Scientist: How does a small protein grip a surface that is greasy along one stretch and positively charged right beside it? That is the problem at this site on a TM2 domain-containing protein from Bacilli, and the binder is an 84-residue helical minibinder.

Target sequence: MKVNKIVYIVLALFLGNFGVHRFYAGKNGSGLLHLAFFWTGIPHVIAIISAINTMLFRPADKHGNITF

Starting binder: PPPPPSAAKIIFVIINAILQEIAIELLKEDLREEIEEGLEERIRADGGEGEEEYEEPAEALLELAEAGAYGTQYYNTTILIAAL

A model of the two together, with the target as the first chain:
Amino acid sequence: MKVNKIVYIVLALFLGNFGVHRFYAGKNGSGLLHLAFFWTGIPHVIAIISAINTMLFRPADKHGNITF
Amino acid sequence: PPPPPSAAKIIFVIINAILQEIAIELLKEDLREEIEEGLEERIRADGGEGEEEYEEPAEALLELAEAGAYGTQYYNTTILIAAL
Repeated sequence: MKVNKIVYIVLALFLGNFGVHRFYAGKNGSGLLHLAFFWTGIPHVIAIISAINTMLFRPADKHGNITF
Repeated sequence: PPPPPSAAKIIFVIINAILQEIAIELLKEDLREEIEEGLEERIRADGGEGEEEYEEPAEALLELAEAGAYGTQYYNTTILIAAL
């Protein structure tokens, strides 16, 4: 599934604790996993690393989209 | 002398710690899969060059995620003990 790289990163940084970035990417299992543990704050840490990984290592296509 | 901690308090703290350990393991493996997928896409985009170039930074991200997650677990547990 192709999604906007910038939107994914913003969602991961600000709404990542609830897995919104993963649901946006079509990874519903991952999103539910984040949501299942939202009260711990641990999913937010994971989401920040996901944003960094995307920012540095996922190449965007000519339309600014990345593939999941 | 201060009253001893109740068994309910001790059990609740232990259960909370176990839940956080489960969360760390599940979320860490989910993140590992995401990073490995991205590593493959990066290598393909670079023409199959330099798998070694990206493996070390990818491992560093996982280590950072793990350290952050366990730090959060420690913080949560400390706050819970203080609150109870």

Colleague: Every structure and effect here is computed, not measured by experiment. Each step changes the parent sequence, meaning the best design so far.

Scientist: Binder L26 rests against target L33 and F37. Would L26W help or hurt the interaction?

Colleague: Neither, really, in the prediction. Tryptophan meets the same residues, so its extra bulk seems to add nothing. L26 stays.

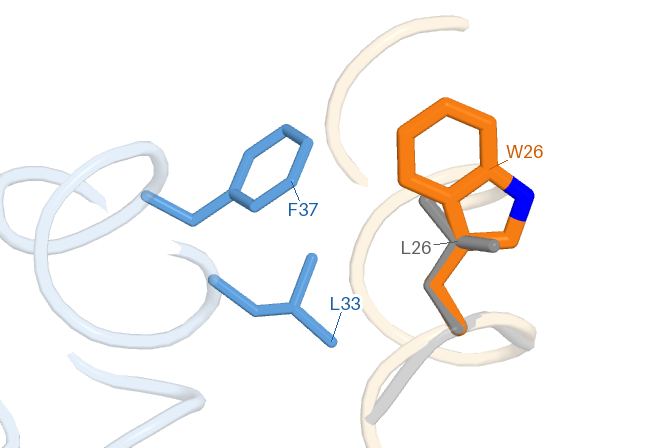
L26W beside target L33 and F37, with the old side chain gray, the new one orange and target residues blue. The close-ups each come from a single predicted structure, whose polar contacts are dashed; a bond that most other predictions lack is treated as absent in the text.

Scientist: I only have budget for variants that improve predicted binding. Does E34W qualify? The glutamate forms a salt bridge with target R22, hydrogen bonds to Y8 and S50, and a backbone bond to R58.

Colleague: It qualifies; predicted binding goes up. Tryptophan keeps the backbone bond, lies against target Y8, R22, K27, R58, I66 and F68, and hydrogen-bonds to T54, while binder D30 takes over the salt bridge. The broad ring probably covers this patch more fully. E34W is carried forward.

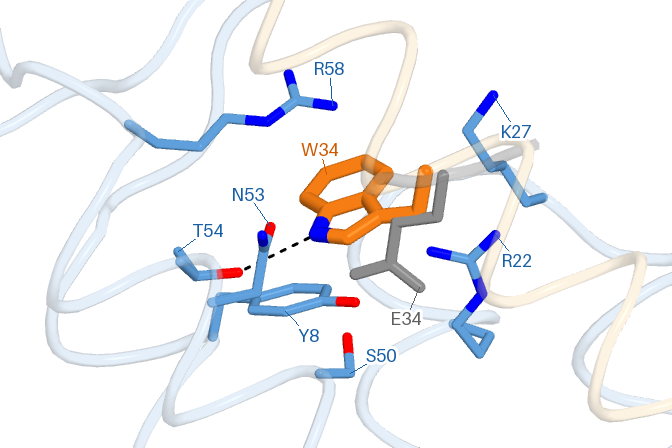
E34W among target Y8, R22, K27, T54 and R58.

Scientist: Is W34E+E66K+T72V+T78A predicted to bind less well than the parent sequence? Binder W34 covers that patch, T72 touches target I42, and binder E66 and T78 have no steady partners.

Colleague: Yes, less well, as modelled. Glutamate resumes its old contacts, valine meets target I42, and the other two stay unengaged. Losing the ring is a plausible cause, though the changes come together.

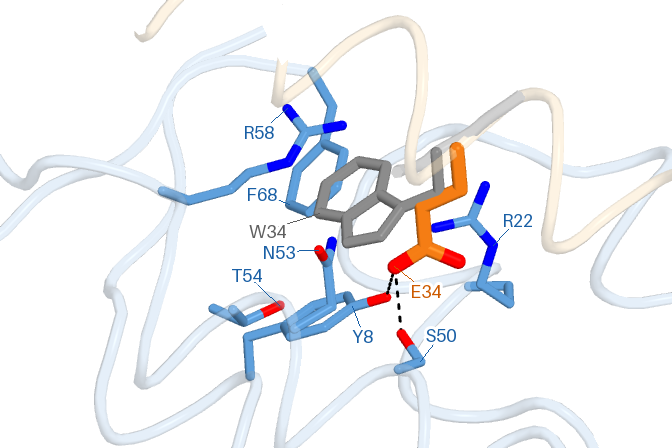
W34E among target Y8, R22, S50 and R58.

Scientist: Is T72V alone, replacing the threonine against target I42, an improvement or a regression?

Colleague: Neither; it is predicted to perform on par. The similarly shaped valine keeps that contact, suggesting the hydroxyl matters little. T72 stays.

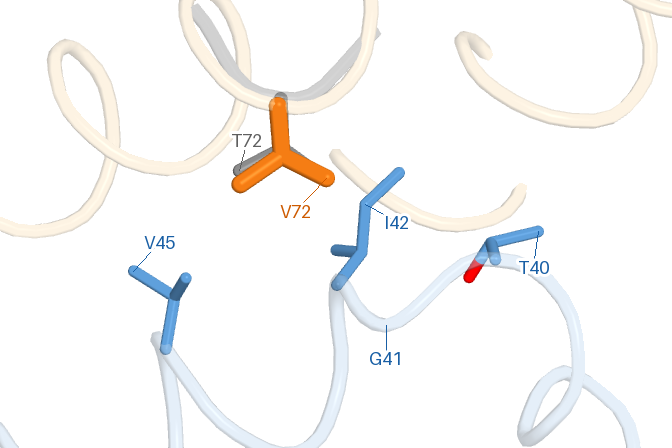
T72V near target T40, G41, I42 and V45.

Scientist: Binder P57 leans on target F57. Would P57K help or hurt?

Colleague: Neither, by the computation, so proline stays. Lysine still meets the ring, presumably through its carbon chain. Binder R42 loses its hydrogen bond to the target F57 backbone at no apparent cost.

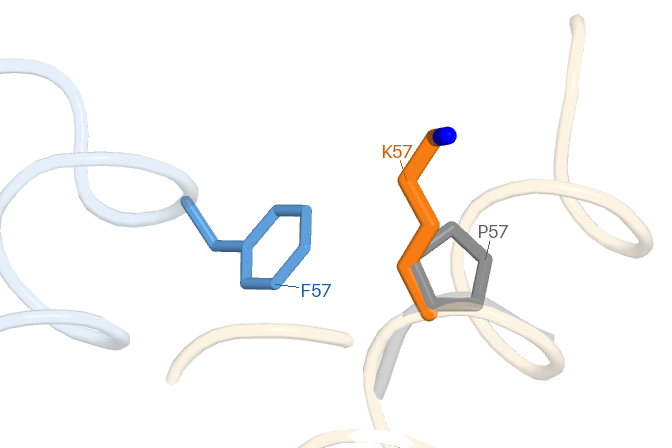
P57K beside target F57.

Scientist: Binder G38 just grazes target F57 and R58. Does G38Q earn a place in my budget?

Colleague: It doesn't; predicted binding falls sharply, and no reliable bound arrangement emerges. Glycine may allow a close approach to the target loop that a side chain would crowd.

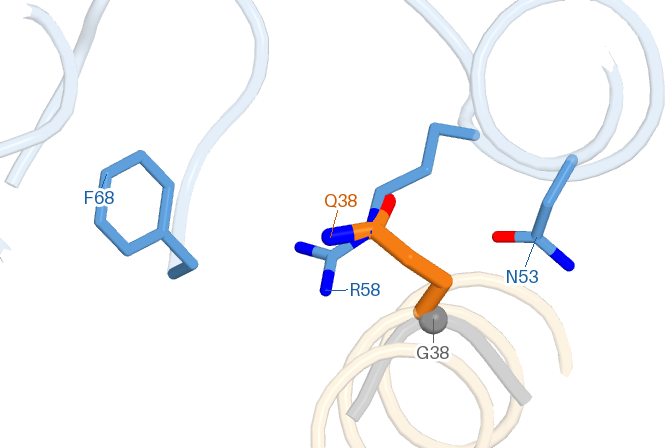
G38Q laid onto the parent's pose, near target N53, R58 and F68.

Scientist: Binder R42 hydrogen-bonds to the backbone of target F57. Is R42A expected to bind less well?

Colleague: No, just as well, as modelled. Alanine has no lasting contact, so that bond looks dispensable. With nothing gained, R42 stays.

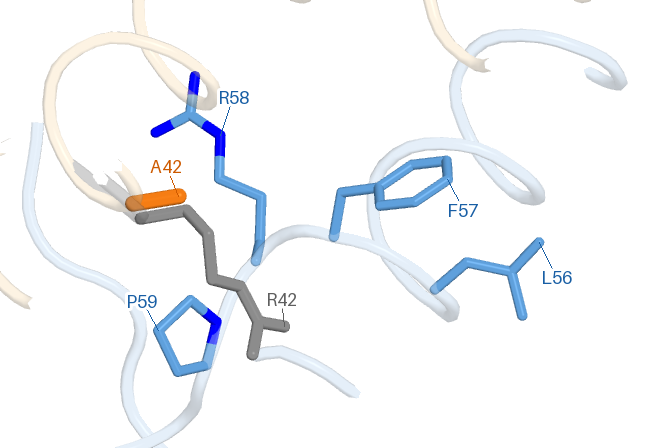
R42A beside target L56, F57, R58 and P59.

Scientist: Binder Q73 has no steady contact with the target. Is Q73H an improvement or a regression?

Colleague: A predicted improvement, and it joins the parent sequence. Histidine only brushes target I42, while binder L19 now settles against target W39. The effect may be indirect; histidine's own contact hardly explains it.

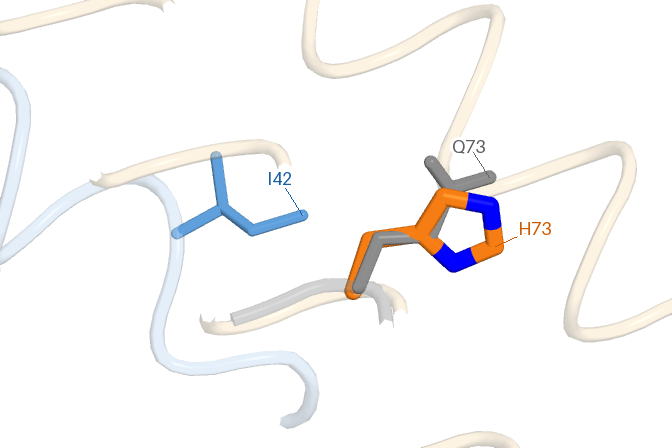
Q73H beside target I42.

Scientist: Would W34D help or hurt? The tryptophan spans the patch around target Y8, R22 and R58.

Colleague: Neither, really, as computed, so W34 stays. Aspartate forms salt bridges with target R22 and R58 and a hydrogen bond to S50, while binder D30 loses its bridge. Pairing with both arginines, which glutamate does not do, may make up for the ring.

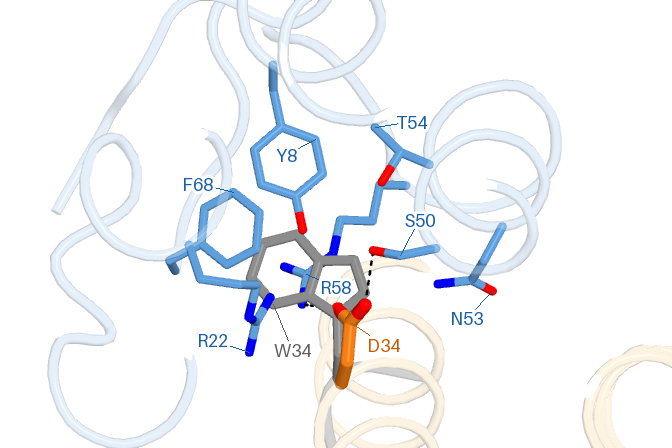
W34D among target Y8, R22, S50 and R58.

Scientist: Does L27M+I35Q+G38W+T72Q qualify for the budget? Binder L27 nestles among target L33, H34, I42, P43 and I46. The other three sit, in order, by target N53, the F57 loop and I42.

Colleague: It doesn't; expected binding drops steeply. Binder M27 loses target I42, and binder Q35 only skims target N53. The new tryptophan presses on target F57 and R58, and binder Q72 reaches target G41, I42 and V45. Binder W34 loses target K27 and T54, perhaps through crowding, but no single change can be blamed.

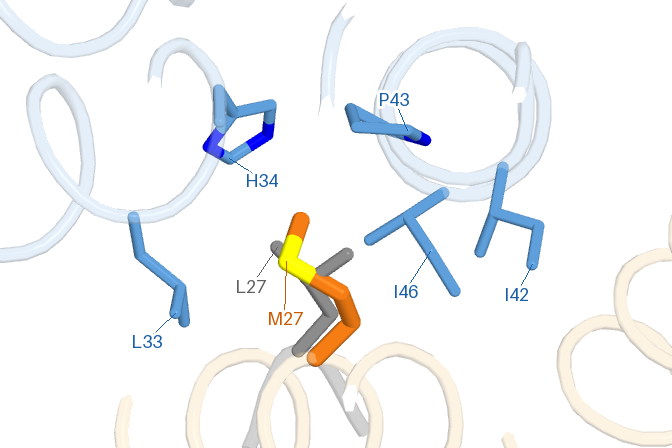
L27M among target L33, H34, I42, P43 and I46.

Scientist: Is I22L+L26S+D30G+L61P predicted to bind less well? In order, the old residues graze target F37, touch L33, bond to R22 and S30, and rest on I49, N53 and F57.

Colleague: Yes, far less well by prediction, with no trustworthy complex. Glycine and proline can both disrupt helices, which may compound the loss of contacting side chains.

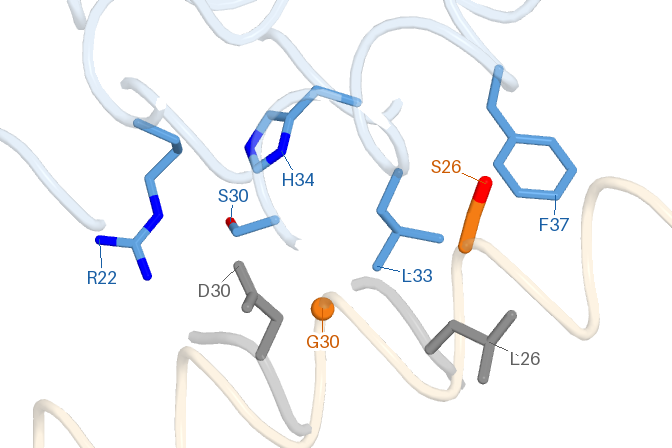
D30G and L26S laid onto the parent's pose, near target R22, S30, L33 and F37.

Scientist: Is W34Y+L61K+G68T+A69Y an improvement or a regression? Binder W34 covers the arginine patch, and L61 meets target I49, N53 and F57. Binder G68 and A69 skim target V45, the alanine also I42.

Colleague: A large predicted regression, with no dependable placement of the binder. A charge and added bulk against a close hydrophobic surface could each contribute.

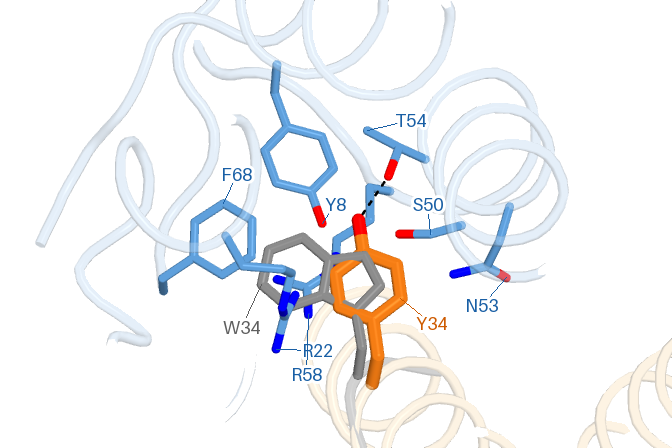
W34Y among target Y8, R22, R58 and F68.

Scientist: Would N16E+L19K+I35M+L64D help or hurt? In order, the old residues graze target W39, lie against it, touch N53 and touch I49.

Colleague: Neither, the model says, so none is kept. Glutamate hydrogen-bonds to target W39 and methionine keeps N53, while lysine only brushes F37 and W39, and aspartate I49. These may be edge positions where charges can stay in water, or gains and losses may cancel.

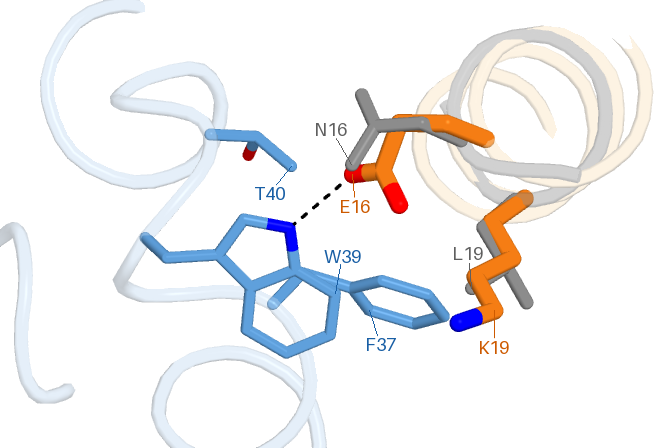
L19K and N16E near target F37, W39 and T40.

Scientist: Is L19D+L27F+R42P+L64K worth my budget? The old residues respectively meet target W39, fill the hollow around H34 and I46, bond to the L56 backbone and touch I49.

Colleague: No; computed binding goes far down, and no credible complex forms. Phenylalanine may overfill the hollow, or proline may break the first helix, but this step cannot separate the causes.

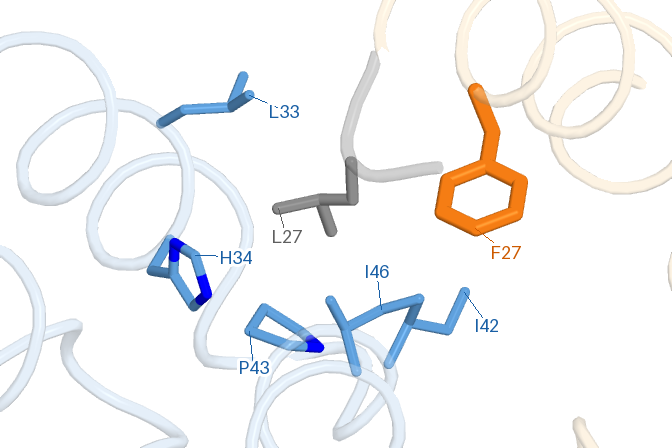
L27F laid onto the parent's pose, among target L33, H34, I42, P43 and I46.

Scientist: Is W34Q expected to bind less well? The ring it replaces lies against target Y8, R22, K27 and their neighbours.

Colleague: Yes, its predicted binding is weaker. Glutamine touches target R22 and bonds to S50 and, through the backbone, R58. Binder D30 and E37 lose their salt bridges to target R22 and K27. Glutamine probably suffers from having neither tryptophan's breadth nor aspartate's charge.

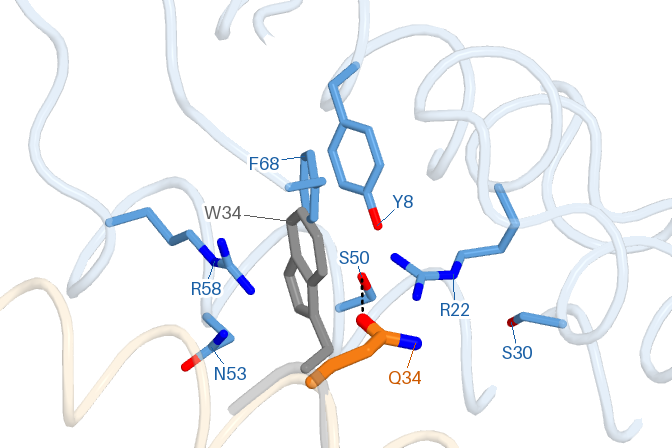
W34Q among target Y8, R22, S50 and R58.

Scientist: Binder A69 lightly touches target I42 and V45. Is A69L an improvement or a regression?

Colleague: A regression in the model, although leucine lies against target V45 and I46. The added contacts don't explain it; perhaps the gap suits only a small residue.

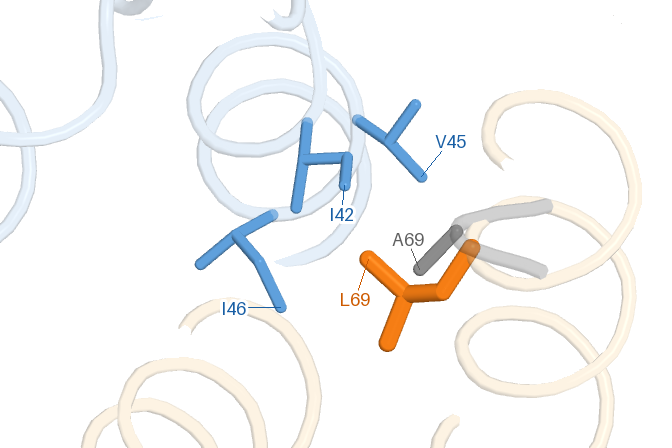
A69L beside target I42, V45 and I46.

Scientist: Would W34D+E51R+P57I+T78A help or hurt? Binder W34 covers the arginine patch, P57 leans on target F57, and binder E51 and T78 have no steady partners.

Colleague: Help, the prediction says, and all four are carried forward. Aspartate again pairs with target R22 and R58 and bonds to S50, now adding a backbone bond to N53. Binder I57 and A58 meet target F57, while binder L61 trades that ring for target I52. Binder R51 and A78 remain unengaged. Since W34D alone is neutral, the repacking may matter, but no change is shown to be responsible.

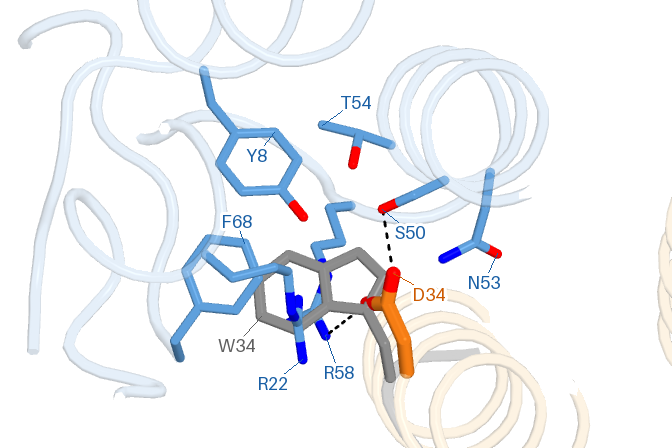
W34D among target R22, S50, N53 and R58.

Scientist: Binder L31 sits against target I46, I49 and S50. Does L31A qualify for the budget?

Colleague: It doesn't; predicted binding is flat, so leucine stays. Alanine keeps only target I46, and binder D34 and L61 also lose contacts. A new backbone bond between binder R42 and target F57 may partly compensate.

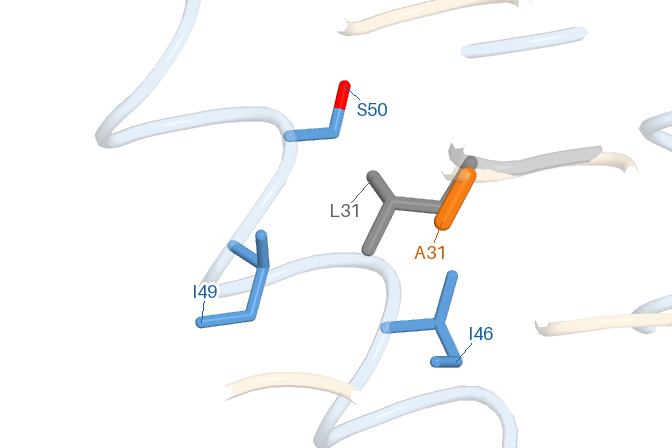
L31A beside target I46, I49 and S50.

Scientist: Which design comes out best overall?

Colleague: The one carrying E34D+E51R+P57I+Q73H+T78A. It is predicted to bind far better than the start, with a confidently modelled interface.

Final binder: PPPPPSAAKIIFVIINAILQEIAIELLKEDLREDIEEGLEERIRADGGEGREEYEEIAEALLELAEAGAYGTHYYNTAILIAAL

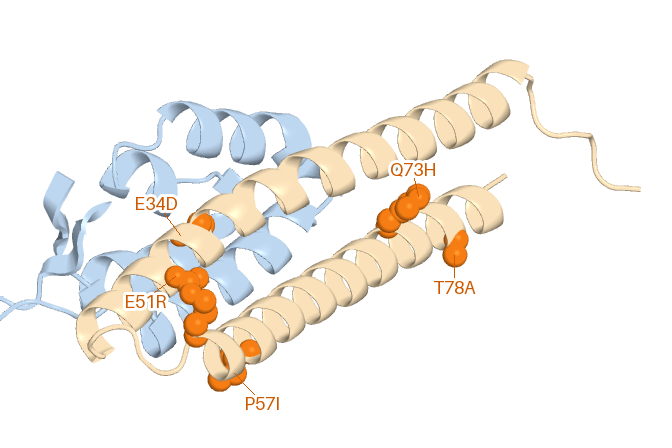
The whole final complex, with the target pale blue, the binder pale orange and side chains that differ from the start as orange spheres.

Scientist: So what does this target want from a binder?

Colleague: The predictions favor a hydrophobic helical face with an acidic patch beside it. Binder A23, I24, L26, L27 and L31 cover the target stretch from L33 to S50, binder L61, L64 and A65 gather around target I49, and binder L39, Y54, I57 and A58 surround target F57. Position 34 does best with a short aspartate that pairs with target R22 and R58, or a broad tryptophan that covers them; glutamate and glutamine fare worse. Binder D30 and E37 add polar contacts, and histidine is favored over glutamine at 73.

Binder positions 26, 31, 42, 57 and 72 each tolerate the single change tried there. The predictions favor keeping G38 and A69 small. Less certainly, since those changes come in groups, they argue against bulk at 27, charge at 61 and new prolines within the helices.